The starting design was an antibody Fv set against a DUF1659 domain-containing protein from Caldicellulosiruptor owensensis, with its heavy chain lying along a target helix and its light chain covering the helix end and the following loop. All structures and outcomes described here were computed, and none was measured experimentally.

Target sequence: MPAKPLTGSLQLKLENGTTSTGRIRFKTLSYDIKPNAQDVDVYQVGQAIASLQSKPLYTIIRSNNFELLY

Starting design: VH: DVQLVESGGGLVQPGGSRKLSCSASGFNFRVQIMHWVRQAPEKGLEWVAYIIGLTDTAYYADTVKGRFTISRDDPKNTLFLQMTSLRSEDTAMYYCVRADLDLYGELSMFWGQGTTLTVSS VL: DIVMTQATSSVPVTPGESVSISCRSSKSLLNAYGQNHLYWFLQRPGQSPQLLIYRASNRASGVPDRFSGSGSGTAFTLTISRLEAEDVGVYYCMQYTIDSVTFGAGTKLELK

Predicted starting complex, target first:
Amino acid sequence: MPAKPLTGSLQLKLENGTTSTGRIRFKTLSYDIKPNAQDVDVYQVGQAIASLQSKPLYTIIRSNNFELLY
Amino acid sequence: DVQLVESGGGLVQPGGSRKLSCSASGFNFRVQIMHWVRQAPEKGLEWVAYIIGLTDTAYYADTVKGRFTISRDDPKNTLFLQMTSLRSEDTAMYYCVRADLDLYGELSMFWGQGTTLTVSS
Amino acid sequence: DIVMTQATSSVPVTPGESVSISCRSSKSLLNAYGQNHLYWFLQRPGQSPQLLIYRASNRASGVPDRFSGSGSGTAFTLTISRLEAEDVGVYYCMQYTIDSVTFGAGTKLELK
């Protein structure tokens, strides 16, 4: 077994105003997710959370973690 | 068809505990945000809690924080509300609710029939 | 939690009149894009709540144009022009955000 999946994360980057030069500021929300969750379901959950936000969704990011086994 | 069926209500003494259940069918339960909403006799609606799918992240009304726990069993399509330290003001009809916001902020709600909890000596 | 206050609990009404219902929030519901996360519902006797107004001023699908919402920030108003007998029931304002959902206590419209 080359790698053991661990708890991953679901991150939402939300637009959070602009800098004085016009660059978009971001606020990132992060949620722990189950290691075996399918990408399509994780994306659906991300969209559901985004629908509750006052700030516009910029992107959804999934991060996976693995314990390396020898 | 979306169906939500609550159970587990009844008479409980003050300070007691009770677990409510909601059996869900007709939709992909594991990805849905699910809610408990209550309505005391002859009174208004009060949101109790909701839980986000896949993450088990939950949010609670201030009136129930520390006493109530919302949880889900996704393989069994079942939502739960574990209630402890019950008070007379917790007497209400408890509804299992699916509430969806679309991209334009329009809300769709699906309500169960409710289960009655009575907290009385 | 954000507290939603509907100061008036009951309003006796006559069909044909115009009625306004007020709601206040303890915190601004206005986002950076000028949108208010405020919703109005009608609960008729024995029925589930029906959405009337979303984002403070937009009528939901199938809702007659005699219903209108206004206000921003912390103060909101639902106005019913030319009230009909079927419009009786309890009107709730609600906010729904990632942290919480809160209802006002409701304002009941009753026929005189």

Binder residues carry the prefix H: (heavy) or L: (light), and target residues have none. Numbering is sequential along each chain.

Along the helix, H:Arg30 formed a salt bridge with Asp41, H:Val31 rested on Asp41 and Val45, and H:Leu54 nestled among Ala37, Asp41, Val42 and Val45. Further on, H:Ile33 met Ala48, H:Ile52 met Ile49, and H:Leu101, L:Tyr96 and L:Ile98 gathered around Leu52. H:Thr55 and H:Thr57 leaned on Tyr31 in a nearby strand. In the target loop, Ser54 contacted L:Asn31 and L:His37, and Pro56 contacted L:Tyr33. This design was the first template, the running best on which mutations were made.

## Trial 1: H:Val31 and L:Asn31

H:Val31His with L:Asn31Lys made predicted affinity fall sharply. The variant could not be placed reliably on the target, so its contacts were unknown. Histidine may have been too bulky beside Val45, or lysine may have sacrificed the asparagine's hydrogen bond to the Ser54 backbone. The template stood.

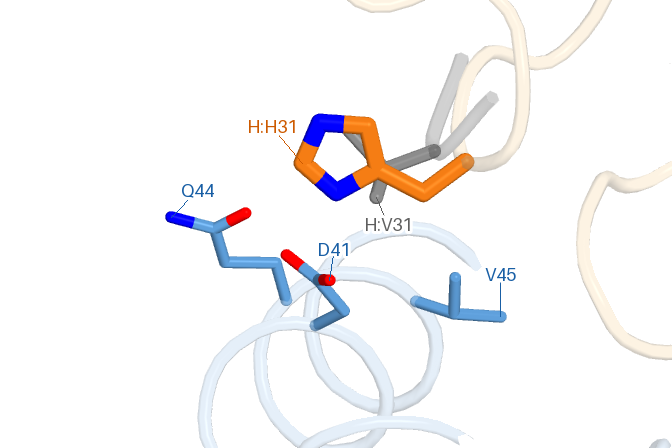
H:Val31His beside Asp41, Gln44 and Val45, with the old side chain gray, the new one orange and target residues blue. Here and below, any dashes link polar atoms that lie close in one sampled model; only those that persist from model to model count as bonds in the text.

## Trial 2: H:Thr55 and H:Thr57

With H:Thr55Ile and H:Thr57Gly, the modelled interaction got weaker. Isoleucine still lay against Tyr31, but glycine made no lasting contact. Removing one of the two side chains on that tyrosine was a plausible cost, and both mutations were dropped.

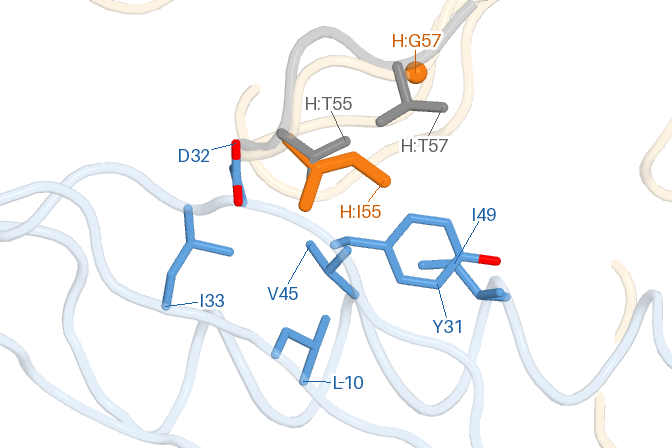
H:Thr55Ile and H:Thr57Gly near Tyr31, Asp32 and Ile33.

## Trial 3: H:Leu54 and L:Tyr33

The predicted effect of H:Leu54Arg and L:Tyr33Met was strongly negative, and neither was kept. No dependable binding arrangement emerged. Although Asp41 was nearby, charged arginine probably suited the nonpolar Val42 and Val45 poorly, while methionine offered no ring to lay against Pro56.

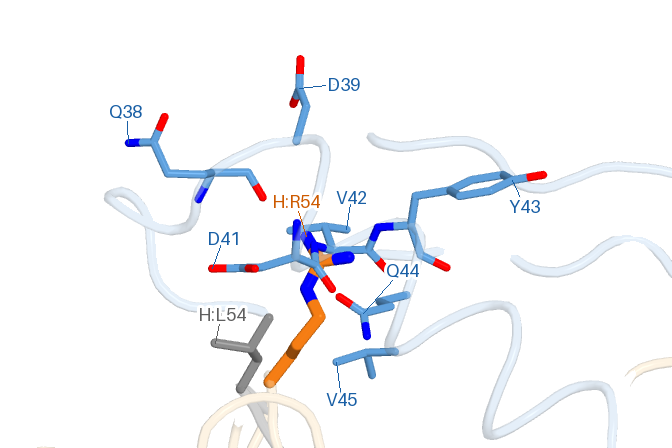
H:Leu54Arg, laid onto the template's pose, near Asp41, Val42 and Val45.

## Trial 4: H:Thr57 and L:Asn31

H:Thr57Val and L:Asn31Arg together were expected to enhance affinity. Valine kept the Tyr31 contact while replacing threonine's hydroxyl with a methyl group, perhaps a better match for an aromatic ring. Arginine stayed against Ser54 without the backbone hydrogen bond, and H:Leu103 gained a contact with Ala50. Their contributions could not be separated, and both mutations entered the template.

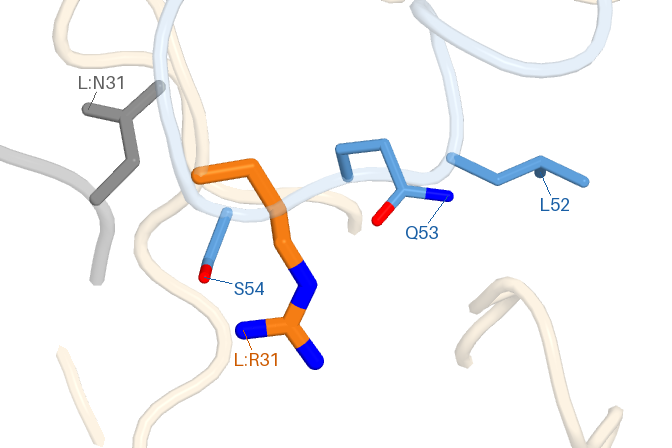
L:Asn31Arg near Leu52, Gln53 and Ser54, with the old binder laid onto the new pose.

## Trial 5: H:Leu54, H:Asp56 and L:Tyr33

After H:Leu54Phe, H:Asp56Thr and L:Tyr33Val, the modelled interaction got much weaker, so the template stayed. The variant's position on the target was uncertain. H:Asp56 had only grazed Lys34, which made crowding by phenylalanine on the helix, or the loss of the ring on Pro56, likelier explanations.

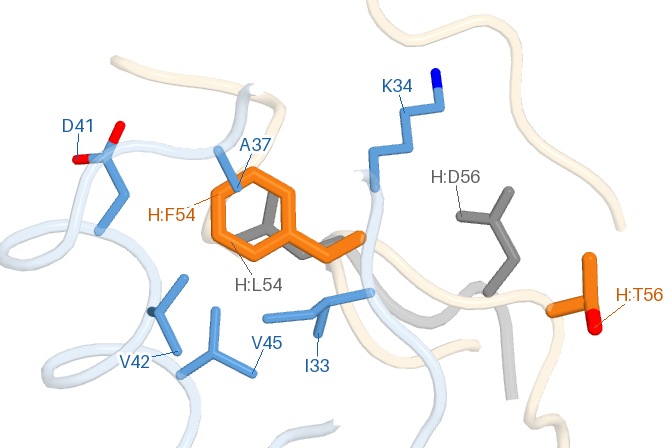
H:Leu54Phe and H:Asp56Thr near Lys34, Ala37, Val42 and Val45.

## Trial 6: H:Ile33, H:Tyr50 and H:Leu101

H:Ile33Phe, H:Tyr50Ile and H:Leu101Tyr were expected to reduce affinity and were discarded. Phenylalanine reached beyond Ala48 to Val45 and Ile49, and the light chain gained contacts with Gln53 and Leu57. However, H:Ile50 lost a faint touch on Leu52, and H:Tyr101 lay on Leu52 in place of the packing and backbone hydrogen bond that H:Leu101 had made with Ser51. The added contacts apparently did not repay those losses.

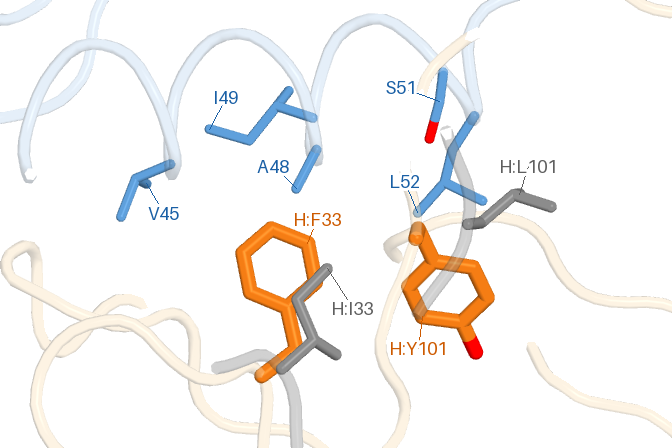
H:Ile33Phe and H:Leu101Tyr near Ala48, Ile49, Ser51 and Leu52.

## Trial 7: H:Val31 and H:Ile33

With H:Val31Leu and H:Ile33Leu, predicted affinity fell steeply, and the template was retained. No trustworthy complex was obtained. The old side chains had covered Asp41, Gln44, Val45 and Ala48 between them. Leucine is similarly hydrophobic but branches farther from the backbone, suggesting that shape mattered here.

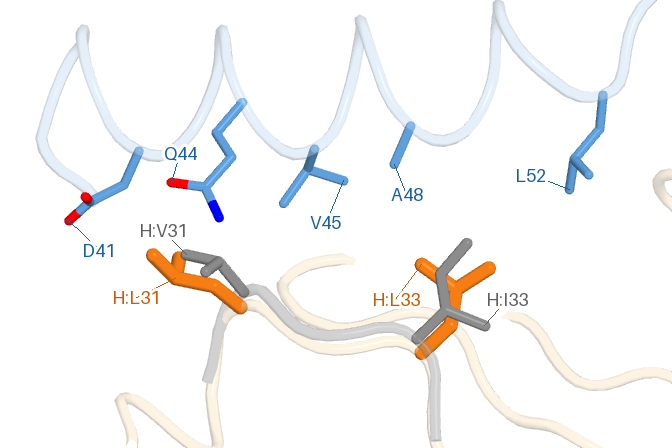
H:Val31Leu and H:Ile33Leu facing Asp41, Gln44, Val45 and Ala48.

## Trial 8: H:Asp102, L:Leu30 and L:Ala32

H:Asp102Leu, L:Leu30Val and L:Ala32Asp had a strongly negative predicted effect and were set aside. The new aspartate formed a salt bridge with Lys55 but lacked alanine's backbone hydrogen bond to Ser54. The other two new residues made no stable contact, while H:Leu101 lost its bond to Ser51 and H:Leu103 left Ala50 and Ser51. A surface salt bridge competes with water, which may explain why it could not compensate.

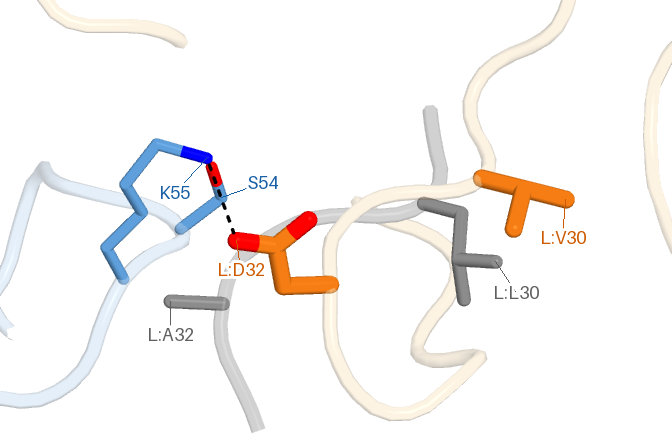
L:Ala32Asp and L:Leu30Val near Ser54 and Lys55, with the old binder laid onto the new pose.

## Trial 9: H:Asn28, H:Leu103 and L:Tyr33

H:Asn28Phe, H:Leu103Ala and L:Tyr33Phe left the modelled interaction far weaker, and none was adopted. H:Phe28 touched Asp41 without asparagine's hydrogen bond, alanine no longer reached Ala50 or Ser51, and L:Phe33 came away from Pro56. The bond from H:Leu101 to Ser51 also disappeared. Any of these losses could have contributed.

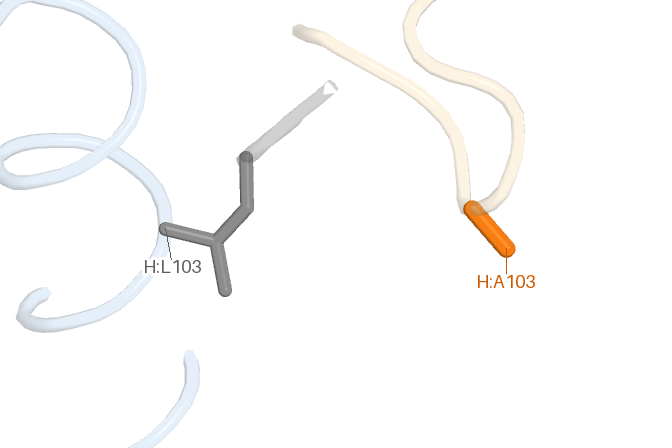
H:Leu103Ala, with the old binder laid onto the new pose and no target residue close enough to draw.

## Trial 10: H:Leu54 and H:Leu101

Pairing H:Leu54Phe with H:Leu101Phe was expected to reduce affinity greatly. The template remained, and the variant had no credible docked structure to inspect. As in trials 5 and 6, a rigid ring may have fitted the helix less well than leucine.

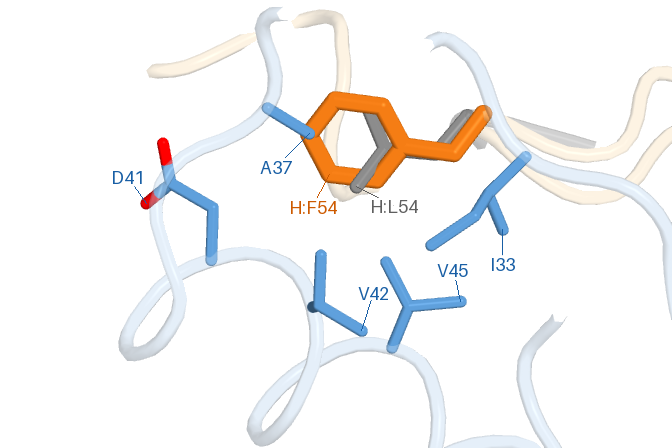
H:Leu54Phe near Ala37, Asp41, Val42 and Val45.

## Trial 11: H:Arg30 and L:Tyr96

When H:Arg30Ser was combined with L:Tyr96Arg, predicted affinity rose. H:Arg30 by then only brushed Asp41, so serine probably gave up little by making no contact. L:Arg96 lay against Leu52 as tyrosine had, a role that arginine's long hydrocarbon stem can fill.

Nearby, H:Leu101 traded Ser51 for Ala48, and H:Leu103 left Ala50. New hydrogen bonds joined the H:Gly105 backbone to Ser51 and L:Tyr33 to the Leu57 backbone. The benefit may have come from this resettling, and both mutations joined the template.

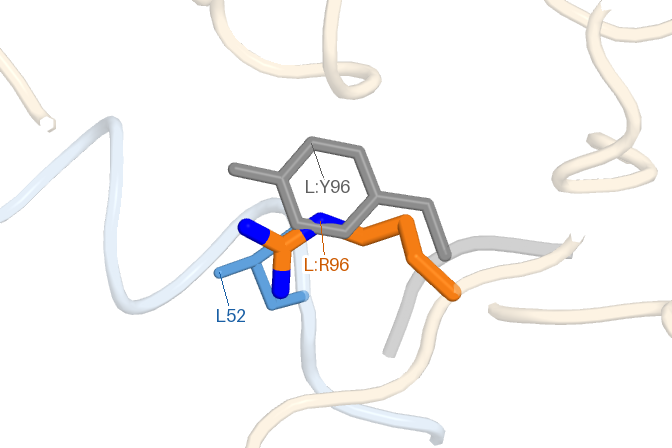
L:Tyr96Arg beside Leu52.

## Trial 12: H:Thr55 and H:Asp102

For H:Thr55Val with H:Asp102Asn, the predicted effect was strongly negative, leaving the template unchanged. Both sites had been marginal contacts, but now valine rested on Tyr31 and the asparagine's backbone bonded to Ser51. Losses elsewhere may have outweighed this: backbone hydrogen bonds from H:Leu54 to Lys34 and from H:Gly105 to Ser51 vanished, as did the contact of L:His37 with Leu52.

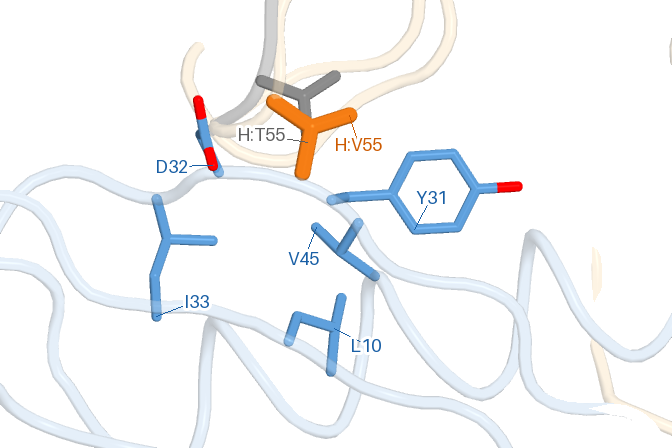
H:Thr55Val near Tyr31, Asp32 and Ile33.

## Trial 13: H:Gly53, H:Thr55 and H:Asp102

H:Gly53Ile, together with H:Thr55Val and H:Asp102Asn, made the modelled interaction stronger, and all three passed into the template. Valine and asparagine made the same contacts as in trial 12. Isoleucine had no persistent target contact, where glycine had skimmed Val45. H:Leu54 lost its contacts with Lys34 and Ala37, and H:Asp74 lost a salt bridge to Lys34.

Only H:Gly53Ile distinguished this variant from the previous one, so it accounted for the reversal in this background. Its contacts did not explain why, though replacing flexible glycine may have steadied the loop.

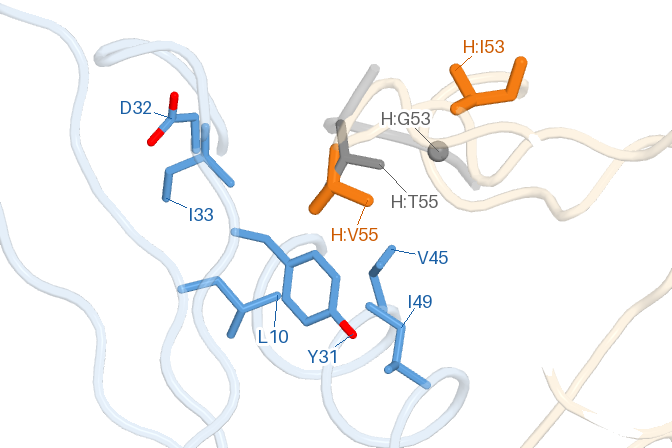
H:Thr55Val and H:Gly53Ile near Tyr31, Ile33, Val45 and Ile49.

## Trial 14: H:Leu54 and L:Arg31

H:Leu54Ala and L:Arg31Glu were expected to reduce affinity substantially and were not retained. The complex could not be modelled with confidence. Alanine was probably too short to cover Val42 and Val45, although the charge reversal at L:Arg31, which had only skirted Gln53, may also have mattered.

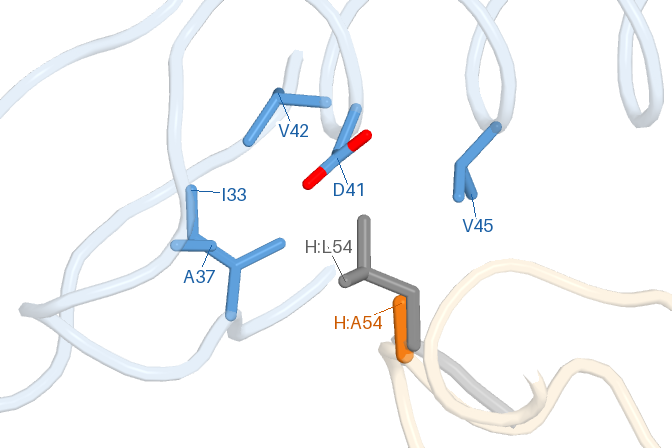
H:Leu54Ala near Ala37, Val42 and Val45.

## Trial 15: H:Leu54 and L:Arg31 revisited

With H:Leu54Val and L:Arg31Lys, predicted affinity fell far below that of the template, which stayed. Valine kept Val45 and made a backbone hydrogen bond to Lys34 but lost Val42, while lysine remained peripheral. H:Val31 left Gln44 and Val45, and H:Leu103 left Leu57. Lys34 regained its salt bridge with H:Asp74 but also neared the like-charged H:Arg72. Poorer coverage of the helix seemed a likely cost.

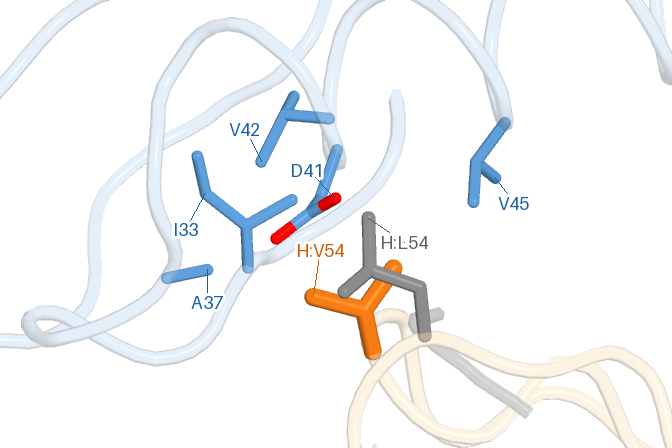
H:Leu54Val near Ile33, Val42 and Val45.

## Trial 16: H:Ile52, H:Val55 and L:Arg31

The predicted effect of H:Ile52Met, H:Val55Met and L:Arg31Gln was negative, so the template held. H:Met52 preserved the Ile49 contact, H:Met55 extended from Tyr31 to Ile33 and Val45, and glutamine made only glancing contacts. Meanwhile, H:Val57 lost Tyr31, H:Val31 lost Gln44 and Val45, and Lys34 again approached H:Asp74 and H:Arg72. The longer side chains may have gained ground at their neighbours' expense.

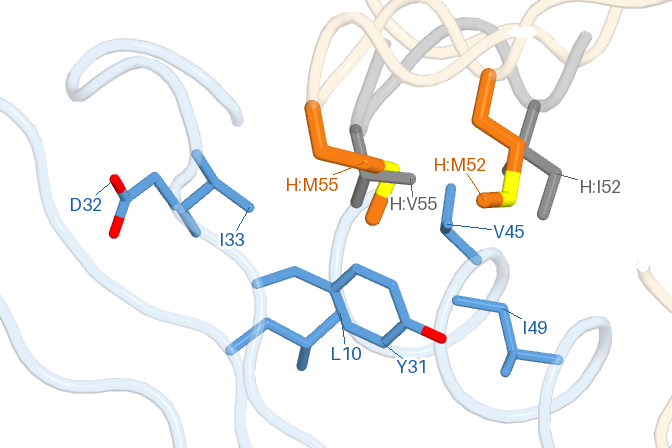
H:Val55Met and H:Ile52Met near Tyr31, Ile33, Val45 and Ile49.

## Trial 17: H:Val31 and H:Leu54

H:Val31Pro plus H:Leu54Ile made the modelled interaction much weaker, and neither was carried forward. Isoleucine added Ala37 and Asp41 to leucine's contacts, but proline kept only Asp41, giving up Gln44 and Val45. Hydrogen bonds from H:Asn28 to Asp41 and from H:Asn102 to Ser51 were lost, and H:Leu101 left Leu52, suggesting a disturbance along the whole helix.

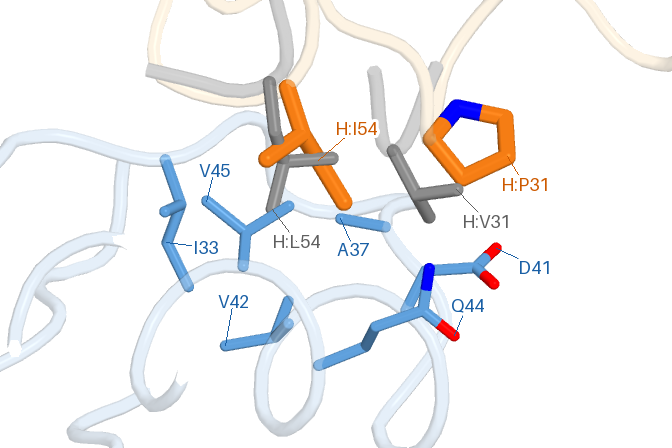
H:Leu54Ile and H:Val31Pro near Asp41, Val42, Gln44 and Val45.

## The final design

The best design was the template from trial 13, with predicted affinity far above the start. It carried H:Arg30Ser, H:Gly53Ile, H:Thr55Val, H:Thr57Val, H:Asp102Asn, L:Asn31Arg and L:Tyr96Arg, and its interface was modelled with confidence.

Final design: VH: DVQLVESGGGLVQPGGSRKLSCSASGFNFSVQIMHWVRQAPEKGLEWVAYIIILVDVAYYADTVKGRFTISRDDPKNTLFLQMTSLRSEDTAMYYCVRADLNLYGELSMFWGQGTTLTVSS VL: DIVMTQATSSVPVTPGESVSISCRSSKSLLRAYGQNHLYWFLQRPGQSPQLLIYRASNRASGVPDRFSGSGSGTAFTLTISRLEAEDVGVYYCMQRTIDSVTFGAGTKLELK

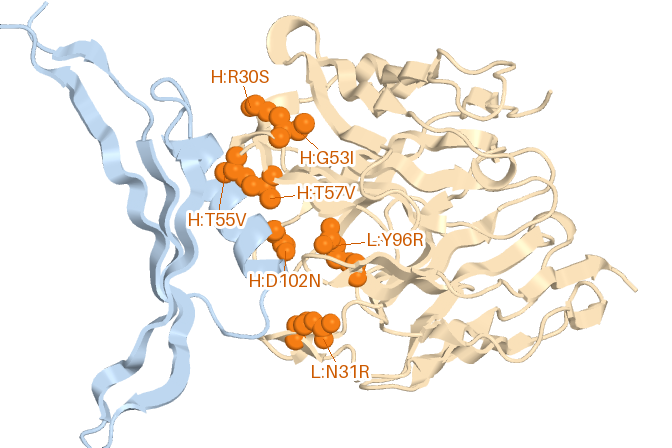
The whole final complex, with the target pale blue, the binder pale orange and side chains that differ from the start as orange spheres.

The predictions favored closely fitted aliphatic side chains along the target helix: H:Val31 and H:Leu54 around Val45, H:Ile52 on Ile49, H:Leu101 on Ala48 and Leu52, and H:Leu103 against Gln47 and the loop residue Leu57. L:Arg96 and L:Ile98 also covered Leu52. Tyr31 was served by compact H:Val55 and H:Val57, although the pairing of H:Val55 with H:Asn102 was favored only alongside H:Ile53.

The favored design also held hydrogen bonds around this core, from H:Asn28 to Asp41, from the H:Asn102 backbone and L:His37 to Ser51, and from L:Tyr33, seated on Pro56, to the Leu57 backbone.

The predictions argued against replacing H:Val31, H:Leu54 or L:Tyr33, or putting an aromatic ring in place of H:Leu101, though each such mutation was tested only in company with others. They generally favored preserving the fit along the helix over adding bulk or a salt bridge at its expense.